The binder covers a mixed surface on sulfiredoxin from Saccharomyces cerevisiae. It runs from the target's N-terminal tail, across strand residues and a patch of aromatic and aliphatic side chains, to a glycine-containing loop and the polar, basic start of a helix.

The target sequence is: MSLQSNSVKPTEIPLSEIRRPLAPVLDPQKIDAMVATMKGIPTASKTCSLEQAEAAASAGELPPVDVLGVRVKGQTLYYAFGGCHRLQAYDRRARETQNAAFPVRCRVLPATPRQIRMYLGSSLDIE

The starting binder is: SREKKRWKKDLKELQKIYLKVERTGAPEDFELFFSRLTEYYSKVQGLPDLATHVWIAHAFMKNIHQDEDRVSPDQQRWFRNFFNDMFILLDQ

Modelled complex:
Amino acid sequence: MSLQSNSVKPTEIPLSEIRRPLAPVLDPQKIDAMVATMKGIPTASKTCSLEQAEAAASAGELPPVDVLGVRVKGQTLYYAFGGCHRLQAYDRRARETQNAAFPVRCRVLPATPRQIRMYLGSSLDIE
Amino acid sequence: SREKKRWKKDLKELQKIYLKVERTGAPEDFELFFSRLTEYYSKVQGLPDLATHVWIAHAFMKNIHQDEDRVSPDQQRWFRNFFNDMFILLDQ
Repeated sequence: MSLQSNSVKPTEIPLSEIRRPLAPVLDPQKIDAMVATMKGIPTASKTCSLEQAEAAASAGELPPVDVLGVRVKGQTLYYAFGGCHRLQAYDRRARETQNAAFPVRCRVLPATPRQIRMYLGSSLDIE
Repeated sequence: SREKKRWKKDLKELQKIYLKVERTGAPEDFELFFSRLTEYYSKVQGLPDLATHVWIAHAFMKNIHQDEDRVSPDQQRWFRNFFNDMFILLDQ
């Protein structure tokens, strides 16, 4: 049983609106495999079997990224903690399609500014 | 106060399980951590701020497990802050 995140219906958030405050450690082969999957070319990886890649490639989509949505002065700010390889795959697709706002499949979980500051320190700019 | 001492003891155990995830990166260790986070969430429902932080930690670890082999240094720092803040909340 998950903590409700799997029950949240996926939505699309423009890549340019997703904040990524934590530095990743990246495996280029994993990024390549995810880009291939988005293009309908199933490619297995360490965390994704060929059967899973075939299903995702048929749908043309990656698993949704869980992001935190923070309401600030009537707008929503989106923060992704983790999901670095999927977001890098989206970065490459955005460059290839010349669309900085490439749609990212996300599950948006509500969070407060206090909760975000608590994890990332007081220097986080979320006024 | 007795509930907070019990929750603190359970949090120390949860932290040990997290440190194994950090050390091994093994799928079974991730799954154990997910399971124990879920149990802890249920226990701490009387403190909504605490419960919500557990929920956020679960979502974060899920993203890591789905994309990554290991918890990165920045992600390790995030979890260090998470546990420190949780202990501080329980000491109040």

All structures and binding effects here are computed from modelled interfaces, not measured.

At the start, the binder's helix 2 meets target L3, while helix 3 runs from target Y119 past D66 and F81 to R86. The following loop reaches target K30, and helix 4 lies against target L22, F81, M118 and Y119. Every substitution is in the binder, and each trial is compared with the parent, the best design up to that point.

Trial 1 pairs I64Q, at a helix 3 residue that grazes target G82, with L89K, at a helix 4 residue with no persistent target contact. Where these substitutions are made, predicted affinity slips, and the parent stays. The variant cannot be placed reliably on the target. Neither old side chain offers much to the interface, so making them polar may instead disturb the binder's own packing.

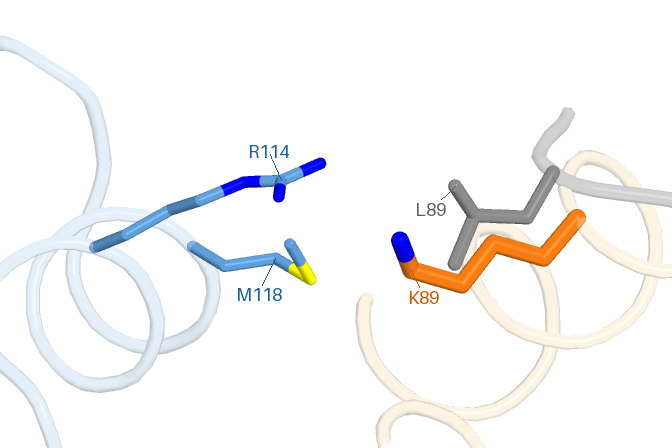
L89K is shown with target R114 and M118, the old side chain in gray, the new in orange and the target's residues in blue. The close-ups each come from a single predicted structure, whose polar contacts are dashed; the text counts only contacts that most of the models share.

Trial 2 makes H53L and D74Y. The histidine rests on target M118 and hydrogen-bonds to Y119; the aspartate touches target L22 and bonds to the A23 backbone. The predicted outcome is a loss of affinity, and neither is kept. The new pose is uncertain, but either lost hydrogen bond, or the tyrosine's bulk, could contribute.

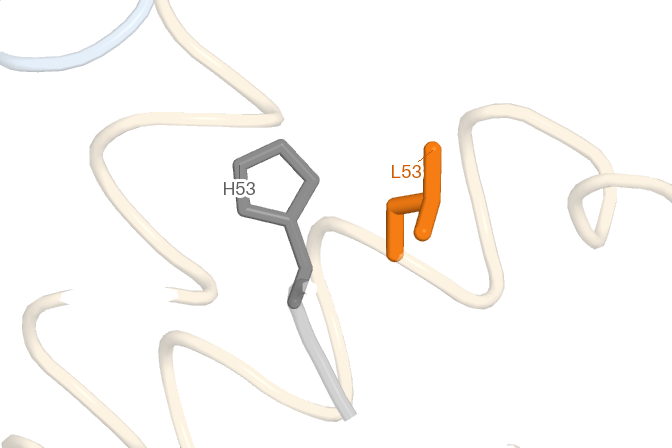
H53L is shown with the old binder laid onto the new pose.

Trial 3 combines H53I, again beside target Y119, with K62T. The lysine forms a salt bridge to target D66 and hydrogen bonds to S5 and N6. With both substitutions, the complex is expected to be far less stable, so the parent remains. No dependable pose emerges, though threonine, short and neutral, could not reproduce that salt bridge.

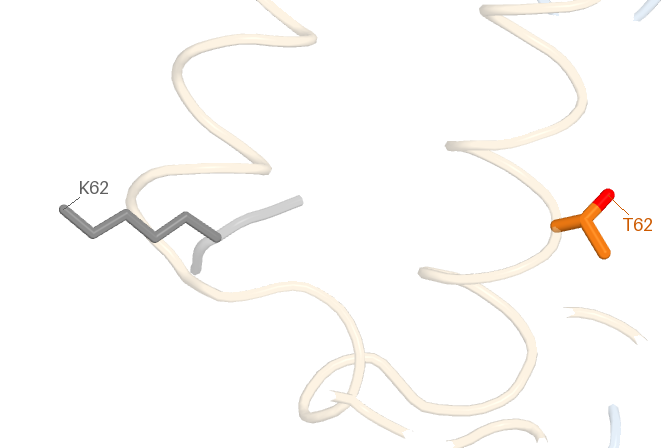
K62T is shown with the old binder superimposed on the new pose.

Trial 4 makes H53Y and I56L, a helical turn apart. Both old residues touch target Y119, and the isoleucine also meets target L68 and Q115. Predicted binding heads sharply downward, and the pair is dropped. With no trustworthy pose, I can only suggest that a larger ring and a differently branched neighbour fit this patch poorly.

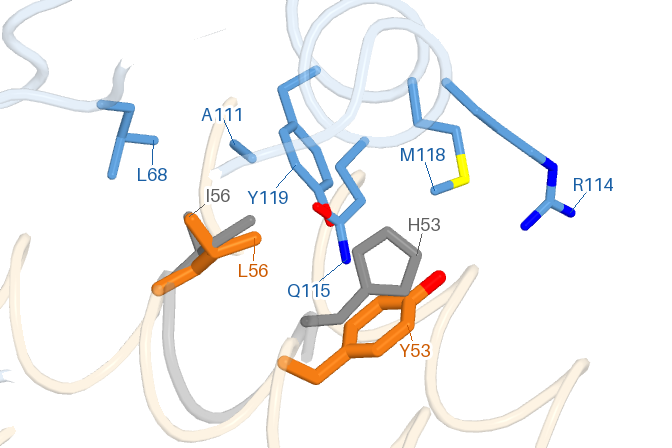
I56L and H53Y are shown with target L68, Q115, M118 and Y119.

Trial 5 joins K62S to N63Y. The lysine pairs with target D66, and the asparagine hydrogen-bonds to the target backbone at D66 and F81. Once both are changed, computed affinity falls and the parent is retained. The placement is unreliable; plausibly the salt bridge is missed, or tyrosine is too large to sit so near the target's main chain.

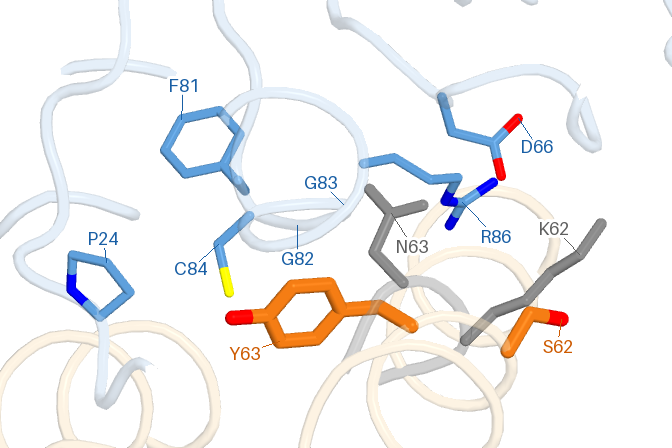
N63Y and K62S are shown with target D66, F81, G82 and R86.

Trial 6 makes E68L and L89V. The loop glutamate brushes target K30, T47 and G82 through H85, while the leucine has no regular partner on the target. The prediction is a large loss of affinity, and both are discarded. Again there is no reliable pose. Leucine may suit this polar site badly, or the β-branched valine may weaken helix 4.

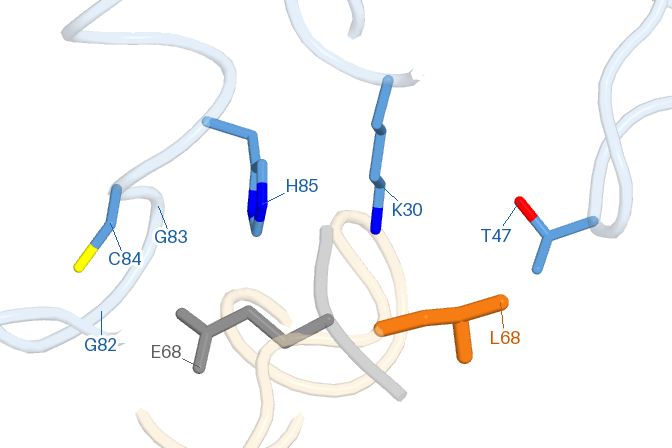
E68L is shown with target K30, T47 and G82 through H85.

Trial 7 replaces two aromatics, through W55R and F82I. The tryptophan lies against target L3, Q4 and L109, and the phenylalanine against target Y119. Given these substitutions, the modelled complex is far more stable, and it becomes the parent. Arginine keeps target L3, isoleucine keeps target Y119, and the backbone of binder N63 gains a hydrogen bond to target R86. Shedding a bulky ring may let the helices seat better, though neither substitution can be credited alone.

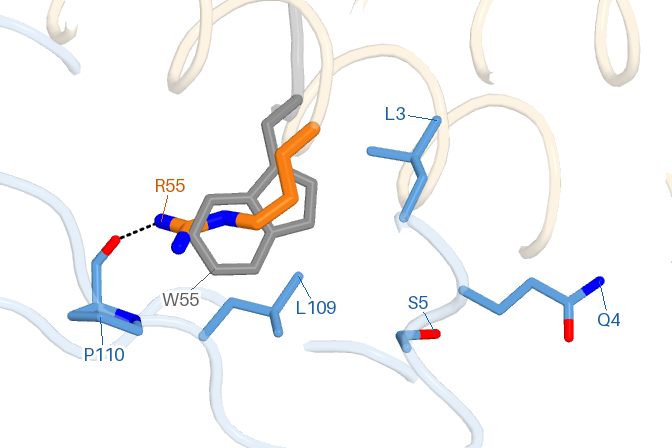
W55R is shown with target L3, Q4, S5, L109 and P110.

Trial 8 makes K62L and H65L. The lysine still engages target S5, N6 and D66, whereas the histidine only skims target T47. The predicted direction for binding is steeply downward, so the parent stands. Binder L62 hardly reaches the target, L65 has no lasting contact, and N63 loses its bond to the target's F81 backbone. Losing the lysine's polar contacts probably costs more than is saved by removing its charge from beside target R107.

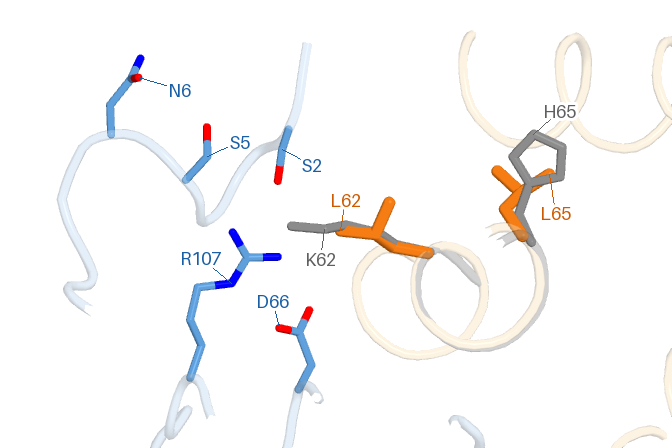
K62L and H65L are shown with target S5, N6, D66 and R107.

Trial 9 combines F60I with D69S. The phenylalanine covers target L22, F81 and G82, and the aspartate forms salt bridges to target K30 and K46. Where this pair is introduced, predicted affinity declines, and the parent is unchanged. Isoleucine retains only target F81, serine has no settled partner, and binder A59 leaves target D66. Thinner packing and lost charge pairing may add up in this background.

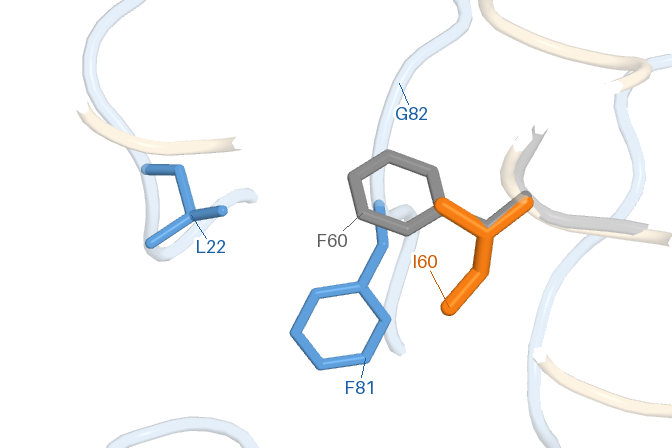
F60I is shown with target L22, F81 and G82.

Trial 10 makes T38D, where threonine touches target L3, and W78V, where tryptophan sits on target F81 and Y119. The computed outcome is a gain of affinity, and both carry forward. The aspartate hydrogen-bonds to target S2 and the L3 backbone, and binder S42 picks up the backbone of target M1. Valine keeps both aromatic partners and adds target L22. A better-held tail, an easier fit for helix 4, or both could be responsible.

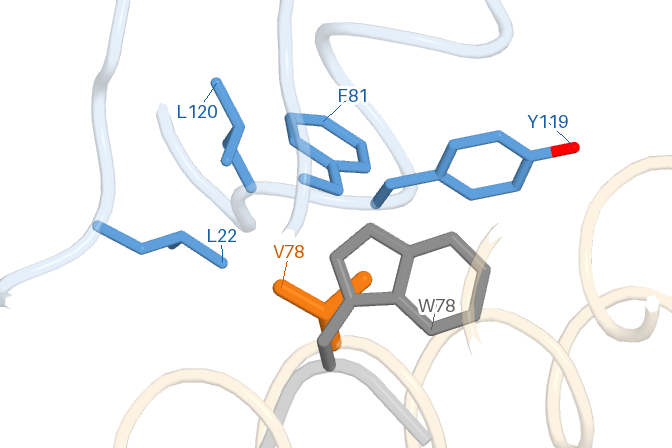
W78V is shown with target L22, F81, Y119 and L120.

Trial 11 brings L37A and E68G. The leucine scarcely meets target L3; the glutamate, in this parent, hydrogen-bonds to the target backbone at G83 and C84. Assuming the binder takes both, the complex is predicted to be more stable, giving a new parent. Alanine remains marginal, but the glycine backbone bonds to target K30 and binder D69 to target H85. Glycine may let the loop relax, though binder N63 and D67 lose hydrogen bonds, so the contacts do not clearly explain the gain.

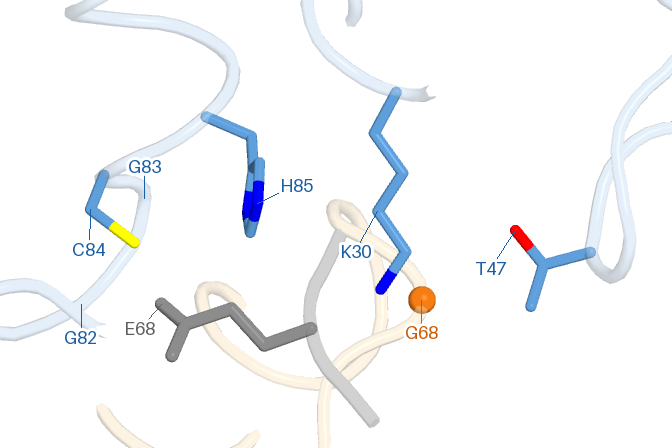
E68G is shown with target K30, T47 and G82 through H85.

Trial 12 has F60I again, now with D85A. The phenylalanine contacts target F81 and G82, and the aspartate leans on target M118. Predicted binding moves slightly upward, and this variant becomes the parent. Isoleucine again touches only target F81, while alanine stays on target M118, perhaps a better nonpolar match for methionine. Both partner and parent differ from trial 9, so the effect of F60I itself is unresolved.

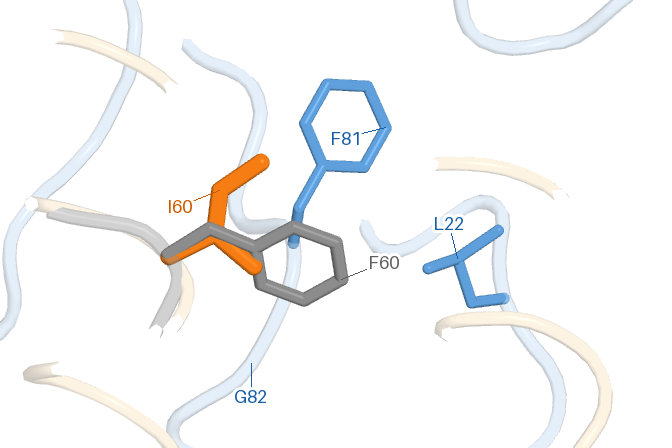
F60I is shown beside target L22, F81 and G82.

Trial 13 makes A59S and D69S. The alanine rests against target D66; the aspartate pairs with target K30 and bonds to H85. With the two serines in place, predicted affinity is roughly preserved, and the parent stays. Binder S59 hydrogen-bonds to target D66, and binder S69 keeps target H85 without the salt bridge. New hydrogen bonds, including those from binder D67, may offset the lost charge.

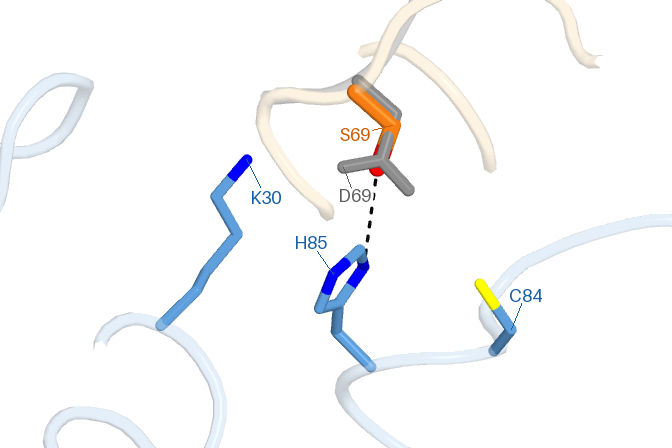
D69S is shown with target K30, C84 and H85.

Trial 14 alters helix 4 with P73F and N81M. The proline lightly touches target V25, and the asparagine lies on target Y119 and bonds to its backbone. A loss of affinity is predicted, and neither is adopted. Phenylalanine finds no stable partner, methionine contacts target M118 and Y119 without the hydrogen bond, and binder K62 loses its salt bridge. The added packing seems not to repay those polar losses.

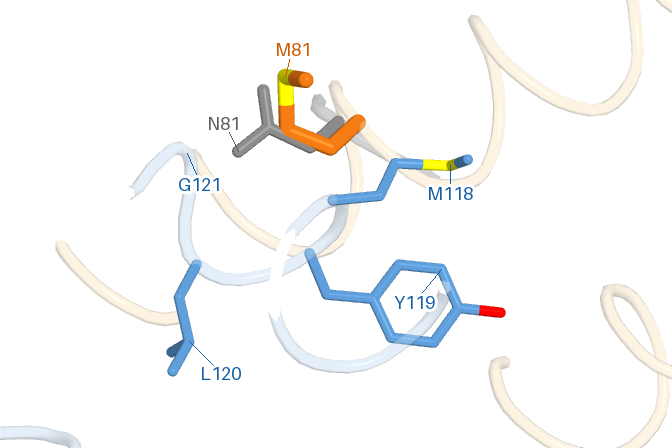
N81M is shown with target M118, Y119, L120 and G121.

Trial 15 pairs Y41E with R55M. The tyrosine lies against target M1 and L3, the arginine against target L3 and L109. If the binder acquires both, the complex is expected to be about as stable as before, and the parent is kept. Glutamate meets target Q4, and methionine just grazes target L109 and P110. Binder F34 and H58 find target M1 and S2 respectively, suggesting that the tail adapts.

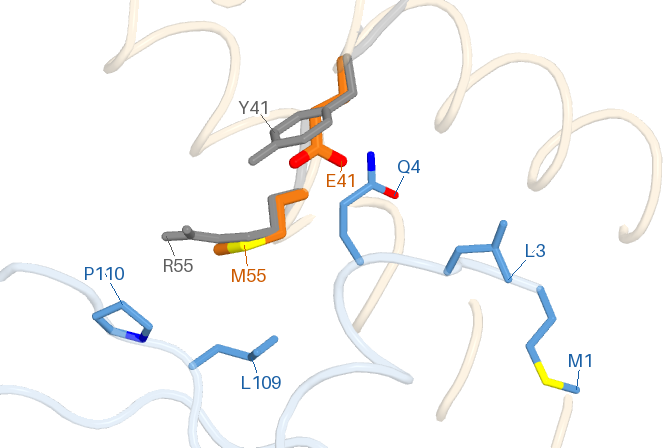
R55M and Y41E are shown with target M1, L3, Q4, L109 and P110.

Trial 16 makes Y41A and H53I, replacing the ring on target M1 and L3 and the histidine bonded to target Y119. Predicted binding shows no real movement, so the parent holds. Both new side chains make only glancing contact, while binder D38 and K62 bond to target Q4 and S5 respectively. The histidine thus looks dispensable here, which cautions against blaming it alone for trials 2 to 4.

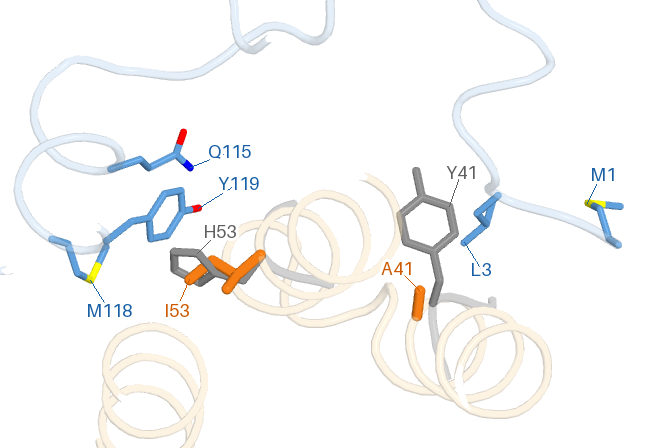
H53I and Y41A are shown with target M1, L3, Q115, M118 and Y119.

Trial 17 combines N63D with D69G. The asparagine touches target G82 and bonds to the D66 backbone; the aspartate engages target K30 and H85. Where these are made, modelled affinity slips slightly, and the parent remains. Binder D63 gains a salt bridge to target R86 but sits near the like charge of target D66. That repulsion, with salt bridges lost at binder positions 62 and 69, may narrowly outweigh the gain.

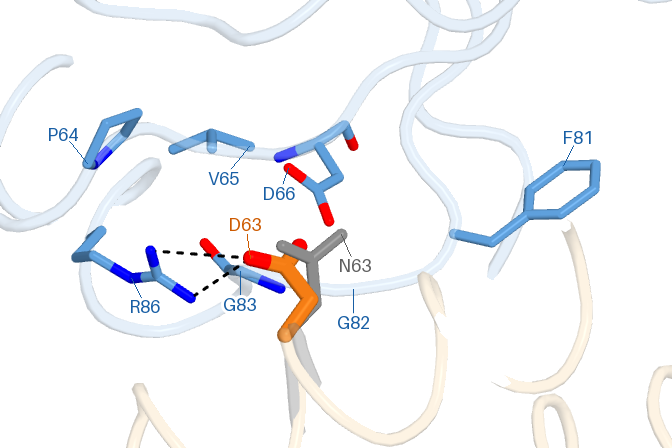
N63D is shown with target D66, F81, G82, G83 and R86.

Trial 18 makes T52S and G68D. The threonine is at the edge of target Q115, and the glycine backbone bonds to target K30. The predicted outcome is essentially unchanged affinity, and neither carries forward. Serine hydrogen-bonds to target Q115, while aspartate keeps the backbone bond and adds one to target T47. Contacts lost with target S2 and R86 may cancel these additions.

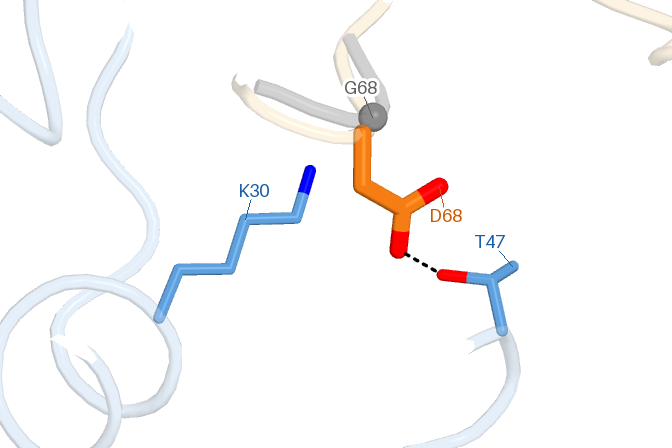
G68D is shown with target K30 and T47.

Trial 19 joins D74S to R77K. The aspartate touches target L22 and bonds to the A23 backbone, and the arginine bonds to the backbone of target L120. With both substitutions, the computed complex is about as stable as the parent, which stays. Serine reproduces the aspartate's contacts, so charge seems unnecessary there. Lysine loses the arginine's bond, perhaps compensated by binder N63 regaining the target's F81 backbone.

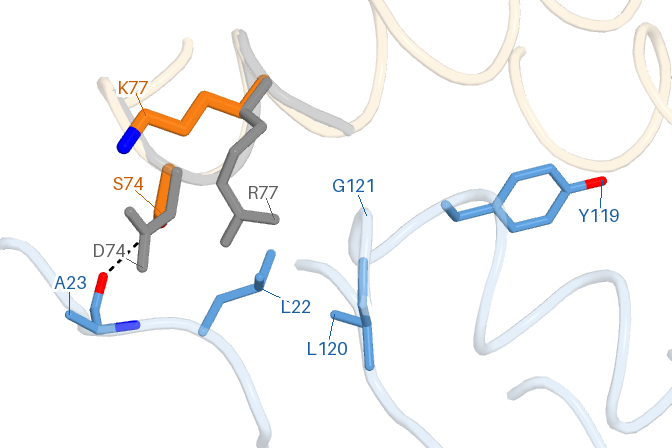
D74S and R77K are shown with target L22, A23, Y119, L120 and G121.

The best design overall comes from trial 12 and carries L37A, T38D, W55R, F60I, E68G, W78V, F82I and D85A. It is predicted to bind far better than the start, and its interface is modelled with confidence.

Its sequence is: SREKKRWKKDLKELQKIYLKVERTGAPEDFELFFSRADEYYSKVQGLPDLATHVRIAHAIMKNIHQDGDRVSPDQQRVFRNIFNAMFILLDQ

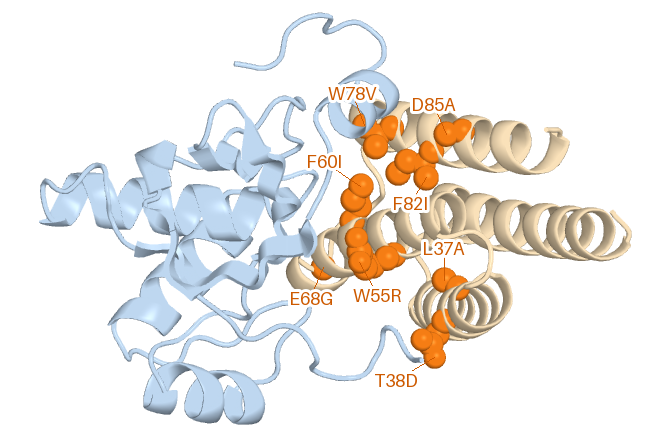
The final complex shows the target in pale blue and the binder in pale orange, with side chains that differ from the start as orange spheres.

For this target, the predictions favor a polar centre flanked by moderately sized hydrophobic side chains, although paired substitutions make each assignment an inference. In the centre, binder K62 pairs with target D66, binder N63 bonds to the target backbone, and binder D67, never varied, pairs with target R86. Every variant that replaces K62 or loses its salt bridge has weaker predicted binding. Over target L22, L68, F81, M118 and Y119, the favored design uses the aliphatic I56, I60, V78, I82 and A85, with its N81 supplying a hydrogen bond to the target backbone.

Beside the target's tail, the predictions favor a hydrogen-bond acceptor such as aspartate at binder position 38 and a flexible chain in place of tryptophan at 55. In the binder's loop, glycine or aspartate suits position 68, and 69 can be aspartate or, alongside S59, serine. Binder position 41 is tolerant, and a small polar residue suffices at 74. The predictions argue against removing the charge at binder position 62, placing aromatics at 63, 73 or 74, putting leucine at 68, or disturbing I64 and L89, which may matter to the binder's fold despite having little contact with the target.